Binder edits against a Bacillales 8-oxo-dGTP diphosphatase

A phenylalanine sits on a strand near the N terminus of the target, an 8-oxo-dGTP diphosphatase from Bacillales, in a surface that mixes hydrophobic and polar side chains.

Target sequence: MNEFKVVVKGVLIKNNRLLIVQRSQIETVGAGTWETVGGNLHFGESFETALKREFSEEVGLNITVKNQLFSTTFHTSKTRQIVLLTFLCDTKEEQITVSDEHEQYLWATKDDLLTLLPQEIIEDFSQHNVLDLLN

Starting 70-residue minibinder: MRRVKERSRQRYPEGIASDFVIDEDGNNYIFMFVDGEAVALLAINSKGVARQLEPDDPEFRELVEELLAQ

This is the structural model for those sequences.
């Protein structure tokens, strides 16, 4: 059975920094890795609803979803494919409250991103000029 | 007729490939290929409503012909 899973991610920039979160060490997948905020698109959700939900749940922020920056896809098996859609977001809020699913957060500089993010994410960001959104 | 704004192909091991298509209205179409055959399609409209189509769906062939021929 061929299956697609849709994941939405938010590039949230404030004060020339990009919000990233570190997955909890107790997670079964990707423990301790840094990533942008996001998650599965639930059946029937819009991109906007899903991103607002994920940011509220994961970091306690209300955000505005702006334009789609890029989309990628990858296979987790011969019959299972993840579709990843990444959107630009902003917020007027500053206070972060990370959920139990994450160890910590960081308002990352460009150098922080290059140091902390997995290579696959940095390659996507570079190919799609996401790092250019920061000075 | 849907007009393609952007199209790319990504290839993976074992005969797997995907075509990523975005039309001028902002709809996303992701075609999965195995050994050169389109075996699944995910259509996501500009608001995020997703539906998966299989080869036996008449709309699947229509979208293959309309989008992948461009």
């Amino acid at each position: 059975m061929n299956e697609f899973k849709v994941v939405v991610k938010g590039v949230l920039i404030k004060n020339n920094r990009l919000l990233i979160v570190q997955r909890s060490q107790i997670e079964t997948v990707g423990a301790g890795t840094w990533e942008t905020v996001g998650g599965n698109l639930h059946f029937g959700e819009s991109f906007e609803t899903a991103l607002k939900r994920e940011f509220s749940e994961e970091v306690g922020l209300n955000i505005t979803v702006k334009n789609q920056l890029f989309s990628t896809t990858f296979h987790t098996s011969k019959t299972r494919q993840i579709v990843l859609l990444t959107f630009l977001c902003d917020t007027k809020e500053e206070q972060i409250t990370v959920s139990d699913e994450h160890e910590q957060y960081l308002w990352a500089t460009k150098d922080d991103l290059l140091t902390l993010l997995p290579q696959e994410i940095i390659e996507d960001f570079s190919q799609h000029n996401v790092l250019d959104l920061l000075n | 007729m849907r007009r393609v704004k952007e199209r790319s192909r990504q290839r993976y091991p074992e005969g797997i490939a995907s075509d990523f298509v975005i039309d001028e209205d902002g709809n996303n179409y992701i075609f999965m290929f195995v050994d050169g055959e389109a075996v699944a399609l995910l259509a996501i409209n500009s608001k995020g409503v997703a539906r998966q189509l299989e080869p036996d769906d008449p709309e699947f062939r229509e979208l293959v012909e309309e989008l992948l021929a461009q």

All structures and outcomes are computed rather than measured, with each effect judged from a predicted interface. Each step applies script-chosen binder edits to the running best, initially the starting design.

Step 1. Ile16Tyr and Ala40Val alter binder strands 2 and 4, and Lys47Gln alters a loop. The starting design has no reliable placement on the target, so the old contacts are unknown. In predicted binding, the advantage goes to the running best. The variant is also unplaced, leaving no contacts to explain the result.

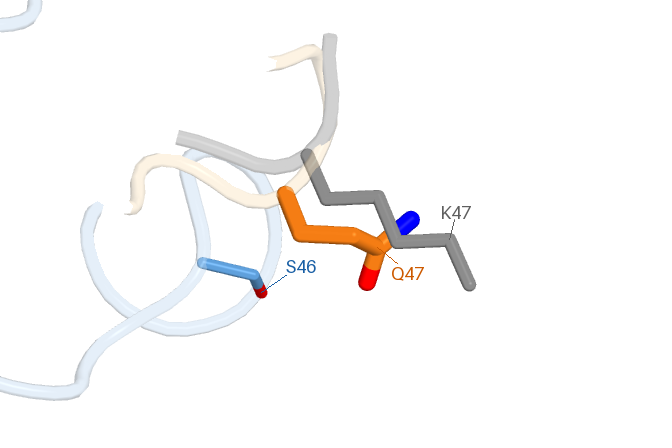
Lys47Gln is shown near target Ser46, with the old side chain gray, the new one orange and target residues blue. Throughout, dashed lines are the polar contacts of just the one model drawn; some don't hold up in repeat predictions, and the text doesn't count them.

Step 2. Ser18Asp, Leu41Asn and Gly48His change strands 2, 4 and 5, again without known contacts. When they are applied, contact with the target is expected to weaken, and they are dropped. The binder's position remains uncertain, as does the cause.

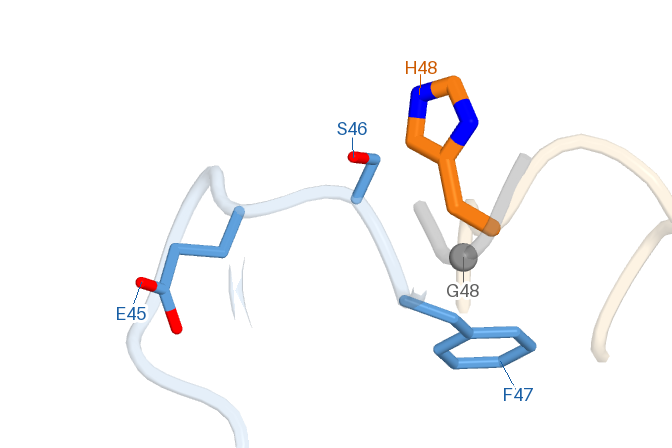
Gly48His is shown with target Glu45, Ser46 and Phe47.

Step 3. Phe20Met replaces a strand 2 ring whose partners are unknown. With it in place, the binder is predicted to outperform the running best, and the edit is kept. The complex now has a credible arrangement, with binder Met20 against target Thr72 and Thr73. A flexible chain may fit this strand more easily than a rigid ring.

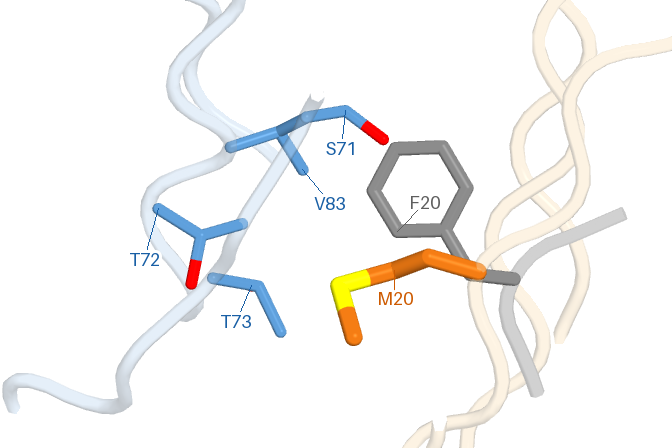
Phe20Met is shown with target Ser71, Thr72, Thr73 and Val83.

Step 4. Gln52Trp, on strand 5, replaces a glutamine that hydrogen-bonds to the backbone of target Asn2 and rests on target Phe4. Under this edit, predicted binding is worse, so glutamine stays. The variant has no dependable placement, perhaps because the bulky indole cannot reproduce the amide's bond.

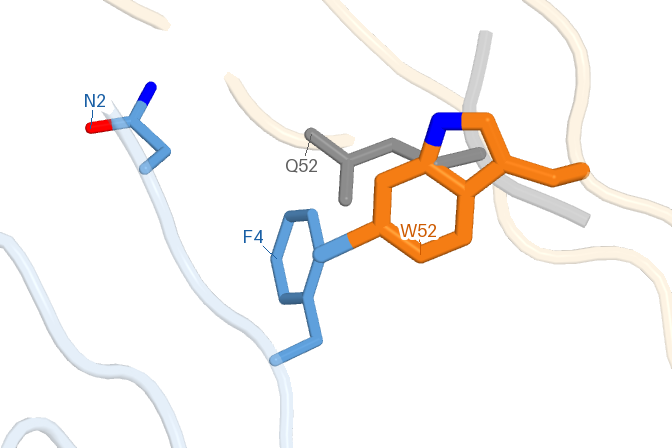
Gln52Trp is shown with target Asn2 and Phe4.

Step 5. Ile30Phe enlarges a strand 3 residue that touches target Phe4 and Val83. Against the running best, the variant has a large predicted advantage and is adopted. The ring keeps both partners and adds target Ser71 and Thr73, plausibly filling open space. Elsewhere, binder Tyr12 gains a bond to the backbone of target His75, and binder Asn28 engages target Ser71 and Leu85. Losses include the salt bridge from binder Glu14 to target Lys78.

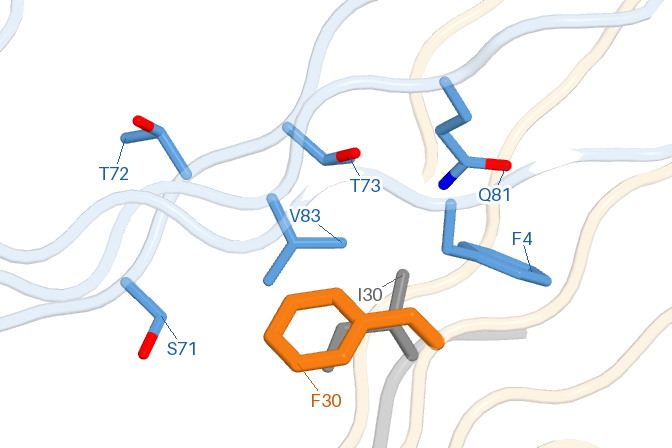
Ile30Phe is shown with target Phe4, Ser71, Thr73 and Val83.

Step 6. Tyr12Phe removes the hydroxyl from a strand 1 residue that hydrogen-bonds to the target backbone at Thr73 and His75 and lies against target Phe74 and His75. When it is applied, modelled binding strengthens, and the edit is kept. The ring now covers target Thr73, Phe74 and His75, while binder Gln10 regains a bond to the backbone of target Thr73. The hydroxyl may have competed with that glutamine, or cost more to strip of water than its bonds repaid.

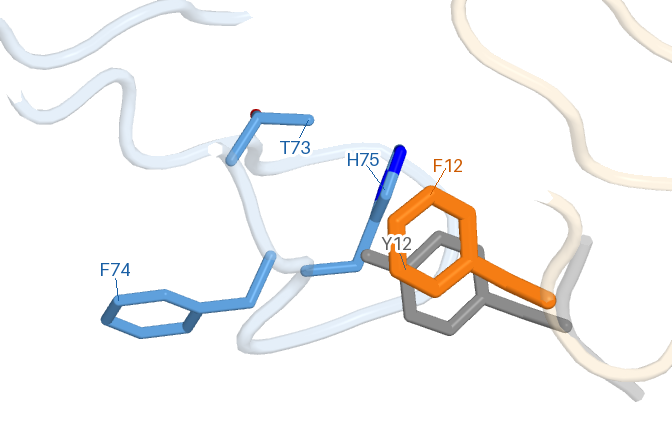
Tyr12Phe is shown with target Thr73, Phe74 and His75.

Step 7. Glu14Asp shortens a loop residue that only grazes target Lys78. With it in place, the binder is predicted to roughly match the running best, which stands. Aspartate is just as marginal a contact, suggesting that neither acid contributes much here.

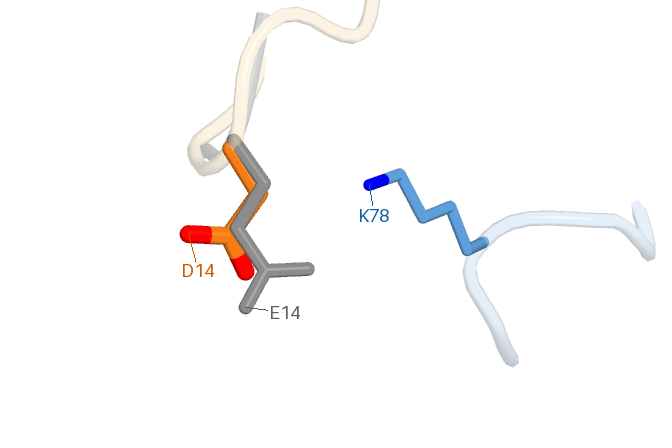
Glu14Asp is shown with target Lys78.

Step 8. Ser8Gln changes a strand 1 residue with no lasting contact, and Met32Lys changes a strand 3 residue lying against target Asn2, Phe4 and His75. Under the pair, predicted binding is better, and both carry forward. Binder Lys32 hydrogen-bonds to target Asn2 and the backbone of target Lys78, while binder Gln8 brushes target Ser71, Gln127 and His128. Lysine's amine probably suits these polar partners, but neither edit is tested alone.

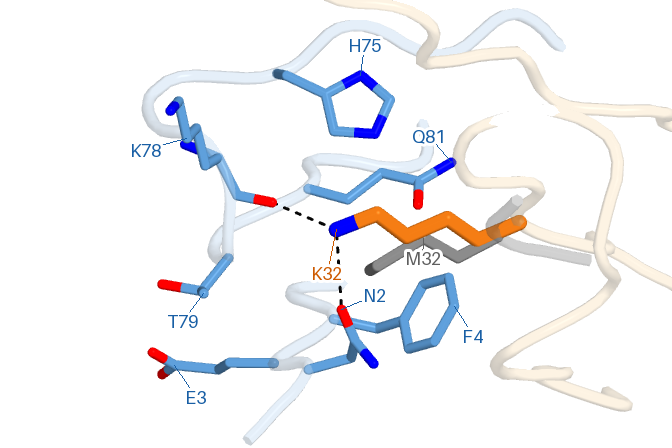
Met32Lys is shown with target Asn2, Phe4, His75 and Lys78.

Step 9. Phe12Tyr, Asn28Leu and Lys32Thr come together. The phenylalanine covers target Thr73 to His75, the strand 3 asparagine bonds to target Gln68 and touches Leu85, and the lysine links target Asn2 and Lys78. The predicted advantage lies heavily with the running best. The variant cannot be reliably placed. Removing two polar anchors while restoring the hydroxyl may be responsible.

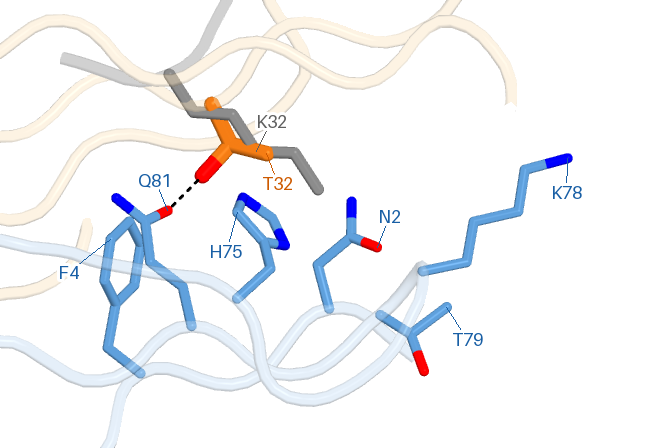
Lys32Thr is shown with target Asn2, Phe4, His75 and Lys78.

Step 10. Ile44Lys replaces a strand 4 residue resting on target Val6 and Phe47, and Lys47Asn replaces a loop residue whose backbone bonds to that of target Phe47. When they are applied, contact is expected to weaken sharply, and both are dropped. No trustworthy arrangement remains. A charge on a hydrophobic patch is a plausible cause, though the loop edit may contribute.

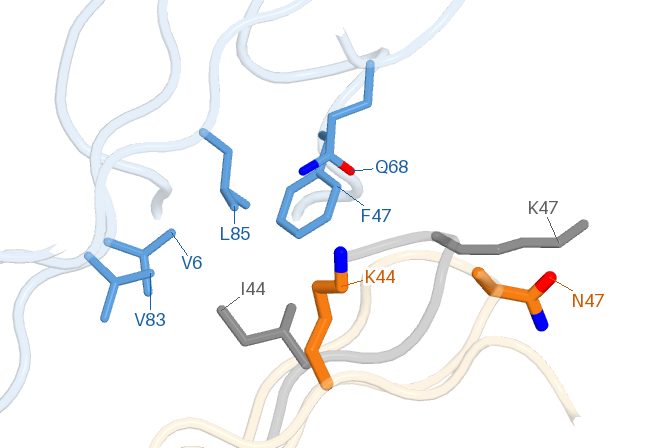
Ile44Lys and Lys47Asn are shown with target Val6, Phe47, Gln68, Val83 and Leu85.

Step 11. Ile16Leu alters a strand 2 contact with target His75 and Lys78, while Val49Leu and Ala50Gln lengthen strand 5 residues that lack steady partners. With these in place, the binder is predicted to outperform the running best and replaces it. Binder Leu16 keeps the same partners, and binder Leu49 reaches target Gly44. Binder Gln50 meets target Val6 and Leu41, bonding to the latter's backbone. The added reach may explain the gain, although the edits are not separated.

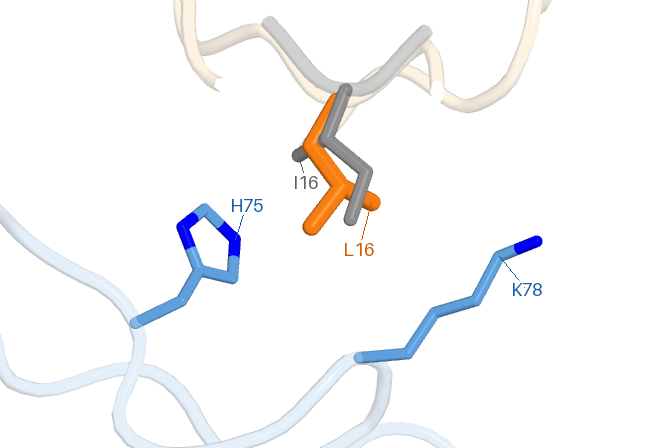
Ile16Leu is shown with target His75 and Lys78.

Step 12. Phe12Thr removes the ring covering target Thr73 to His75, and Ile44Trp enlarges the residue on target Val6 and Phe47. Under these edits, predicted binding is far worse, and neither is kept. The binder loses its defined position, possibly through lost packing at one site, crowding at the other, or both.

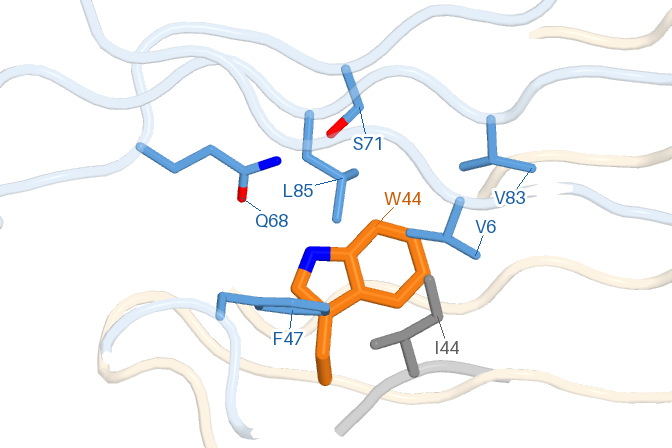
Ile44Trp is shown with target Val6, Phe47, Val83 and Leu85.

Step 13. Ser18His replaces a strand 2 serine bonded to target Gln81, and Lys32Tyr replaces the link between target Asn2 and Lys78. The running best holds a large predicted advantage and stands. Histidine presses against target Thr73 to His75 and Gln81, trading the Gln81 bond for one to His75. Tyrosine retains the bond to target Lys78 but loses that to Asn2. The two rings may displace their neighbours, since binder Gln10 also loses its bond to target Thr72.

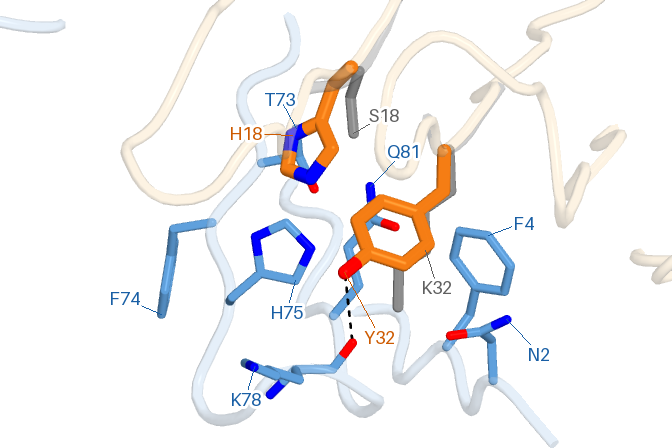
Ser18His and Lys32Tyr are shown with target Asn2, His75, Lys78 and Gln81.

Step 14. Phe30Val shrinks the strand 3 residue now touching target Ser71, Val83 and Leu85, and Ser46Ala changes a loop residue that skims target Phe47. When they are applied, modelled binding strengthens, and both are kept. Valine sits on target Phe4 and Val83, while alanine remains peripheral. Binder Met20 gains target Ser71, and binder Lys32 gains target Phe4. The ring favored in step 5 may have become too bulky after neighbouring edits, although Ser46Ala could share the credit.

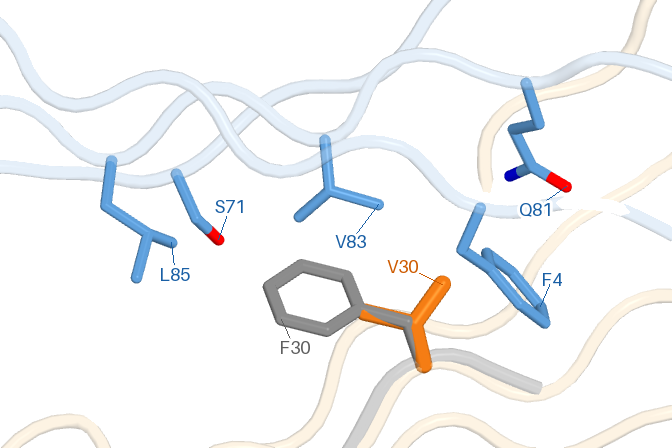
Phe30Val is shown with target Phe4, Ser71, Val83 and Leu85.

Step 15. Ser18Thr adds a methyl group to the residue bonded to target Gln81. With it in place, the binder is predicted to roughly match the running best, so serine stays. Threonine keeps the bond and also touches target Thr73, suggesting that the small hydroxyl matters more than extra packing.

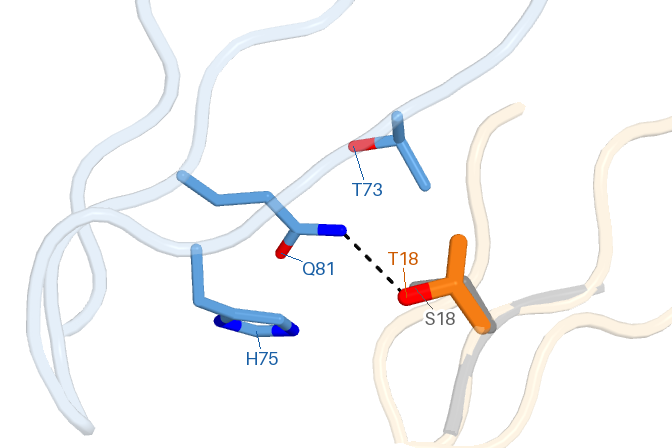
Ser18Thr is shown with target Thr73, His75 and Gln81.

Step 16. Lys32Ile removes the amine bonded to target Asn2 and Lys78, and Ala40Gln enlarges a strand 4 residue against target Asn2 and Phe4. Under the pair, predicted binding is far worse, and both are dropped. Isoleucine touches target Phe4 and Gln81 but makes neither bond. Glutamine adds target Met1 and a bond to the backbone of target Asn2. Binder Gln10 and Asn28 lose their bonds to target Thr72 and Gln68, hinting at a wider shift that the new contacts do not offset.

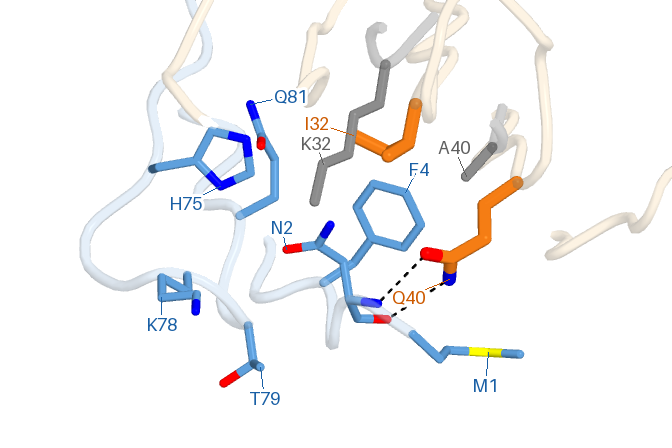
Lys32Ile and Ala40Gln are shown with target Met1, Asn2, Phe4, Lys78 and Gln81.

Step 17. Leu41Ile changes a binder strand 4 residue that only brushes target Phe4. Predicted binding is essentially a tie with the running best, which is retained. Isoleucine makes the same faint contact, so branching here probably matters little.

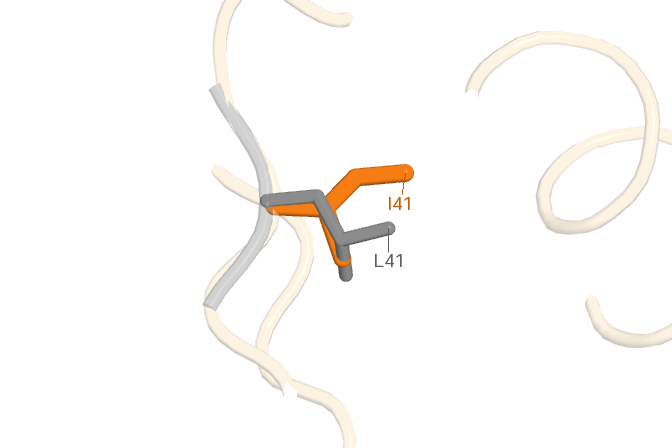
Leu41Ile is shown with no target residue close enough to draw.

The overall best design comes from step 14, with a confidently modelled interface and far better predicted binding than the start. It carries Ser8Gln, Tyr12Phe, Ile16Leu, Phe20Met, Ile30Val, Met32Lys, Ser46Ala, Val49Leu and Ala50Gln.

Final sequence: MRRVKERQRQRFPEGLASDMVIDEDGNNYVFKFVDGEAVALLAINAKGLQRQLEPDDPEFRELVEELLAQ

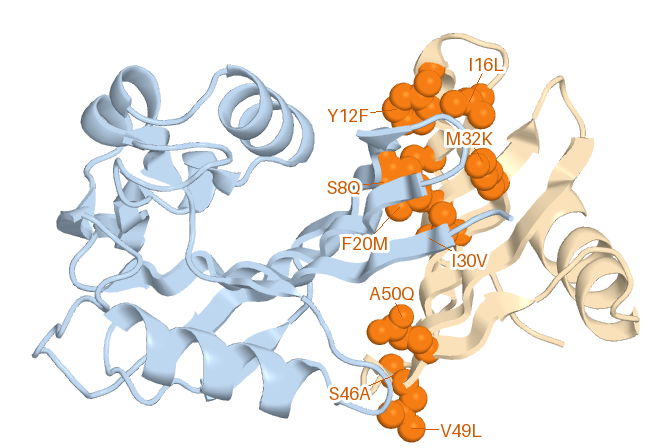
The final complex shows the target in pale blue and the binder in pale orange, with side chains that differ from the start as orange spheres.

The predictions favor hydrophobic side chains fitted to the target's strands. Single edits support binder Met20 along target Ser71 to Thr73, and binder Phe12, without a hydroxyl, over target Thr73 to His75. Binder Val30, Ala40 and Leu42 gather on target Phe4, although the preferred size at position 30 appears to depend on its neighbours. Binder Ile44 covers target Val6 and Phe47.

Around this core, the predictions favor hydrogen-bonding side chains: a small hydroxyl at binder position 18 for target Gln81, asparagine at 28 for target Gln68, lysine at 32 for target Asn2 and Lys78, and glutamines at 8, 10, 50 and 52 for the target backbone. They disfavor tryptophan at binder position 52 and, on the less direct evidence of combined edits, charge or bulk at 44, a ring at 18, and loss of binder Phe12 or Lys32.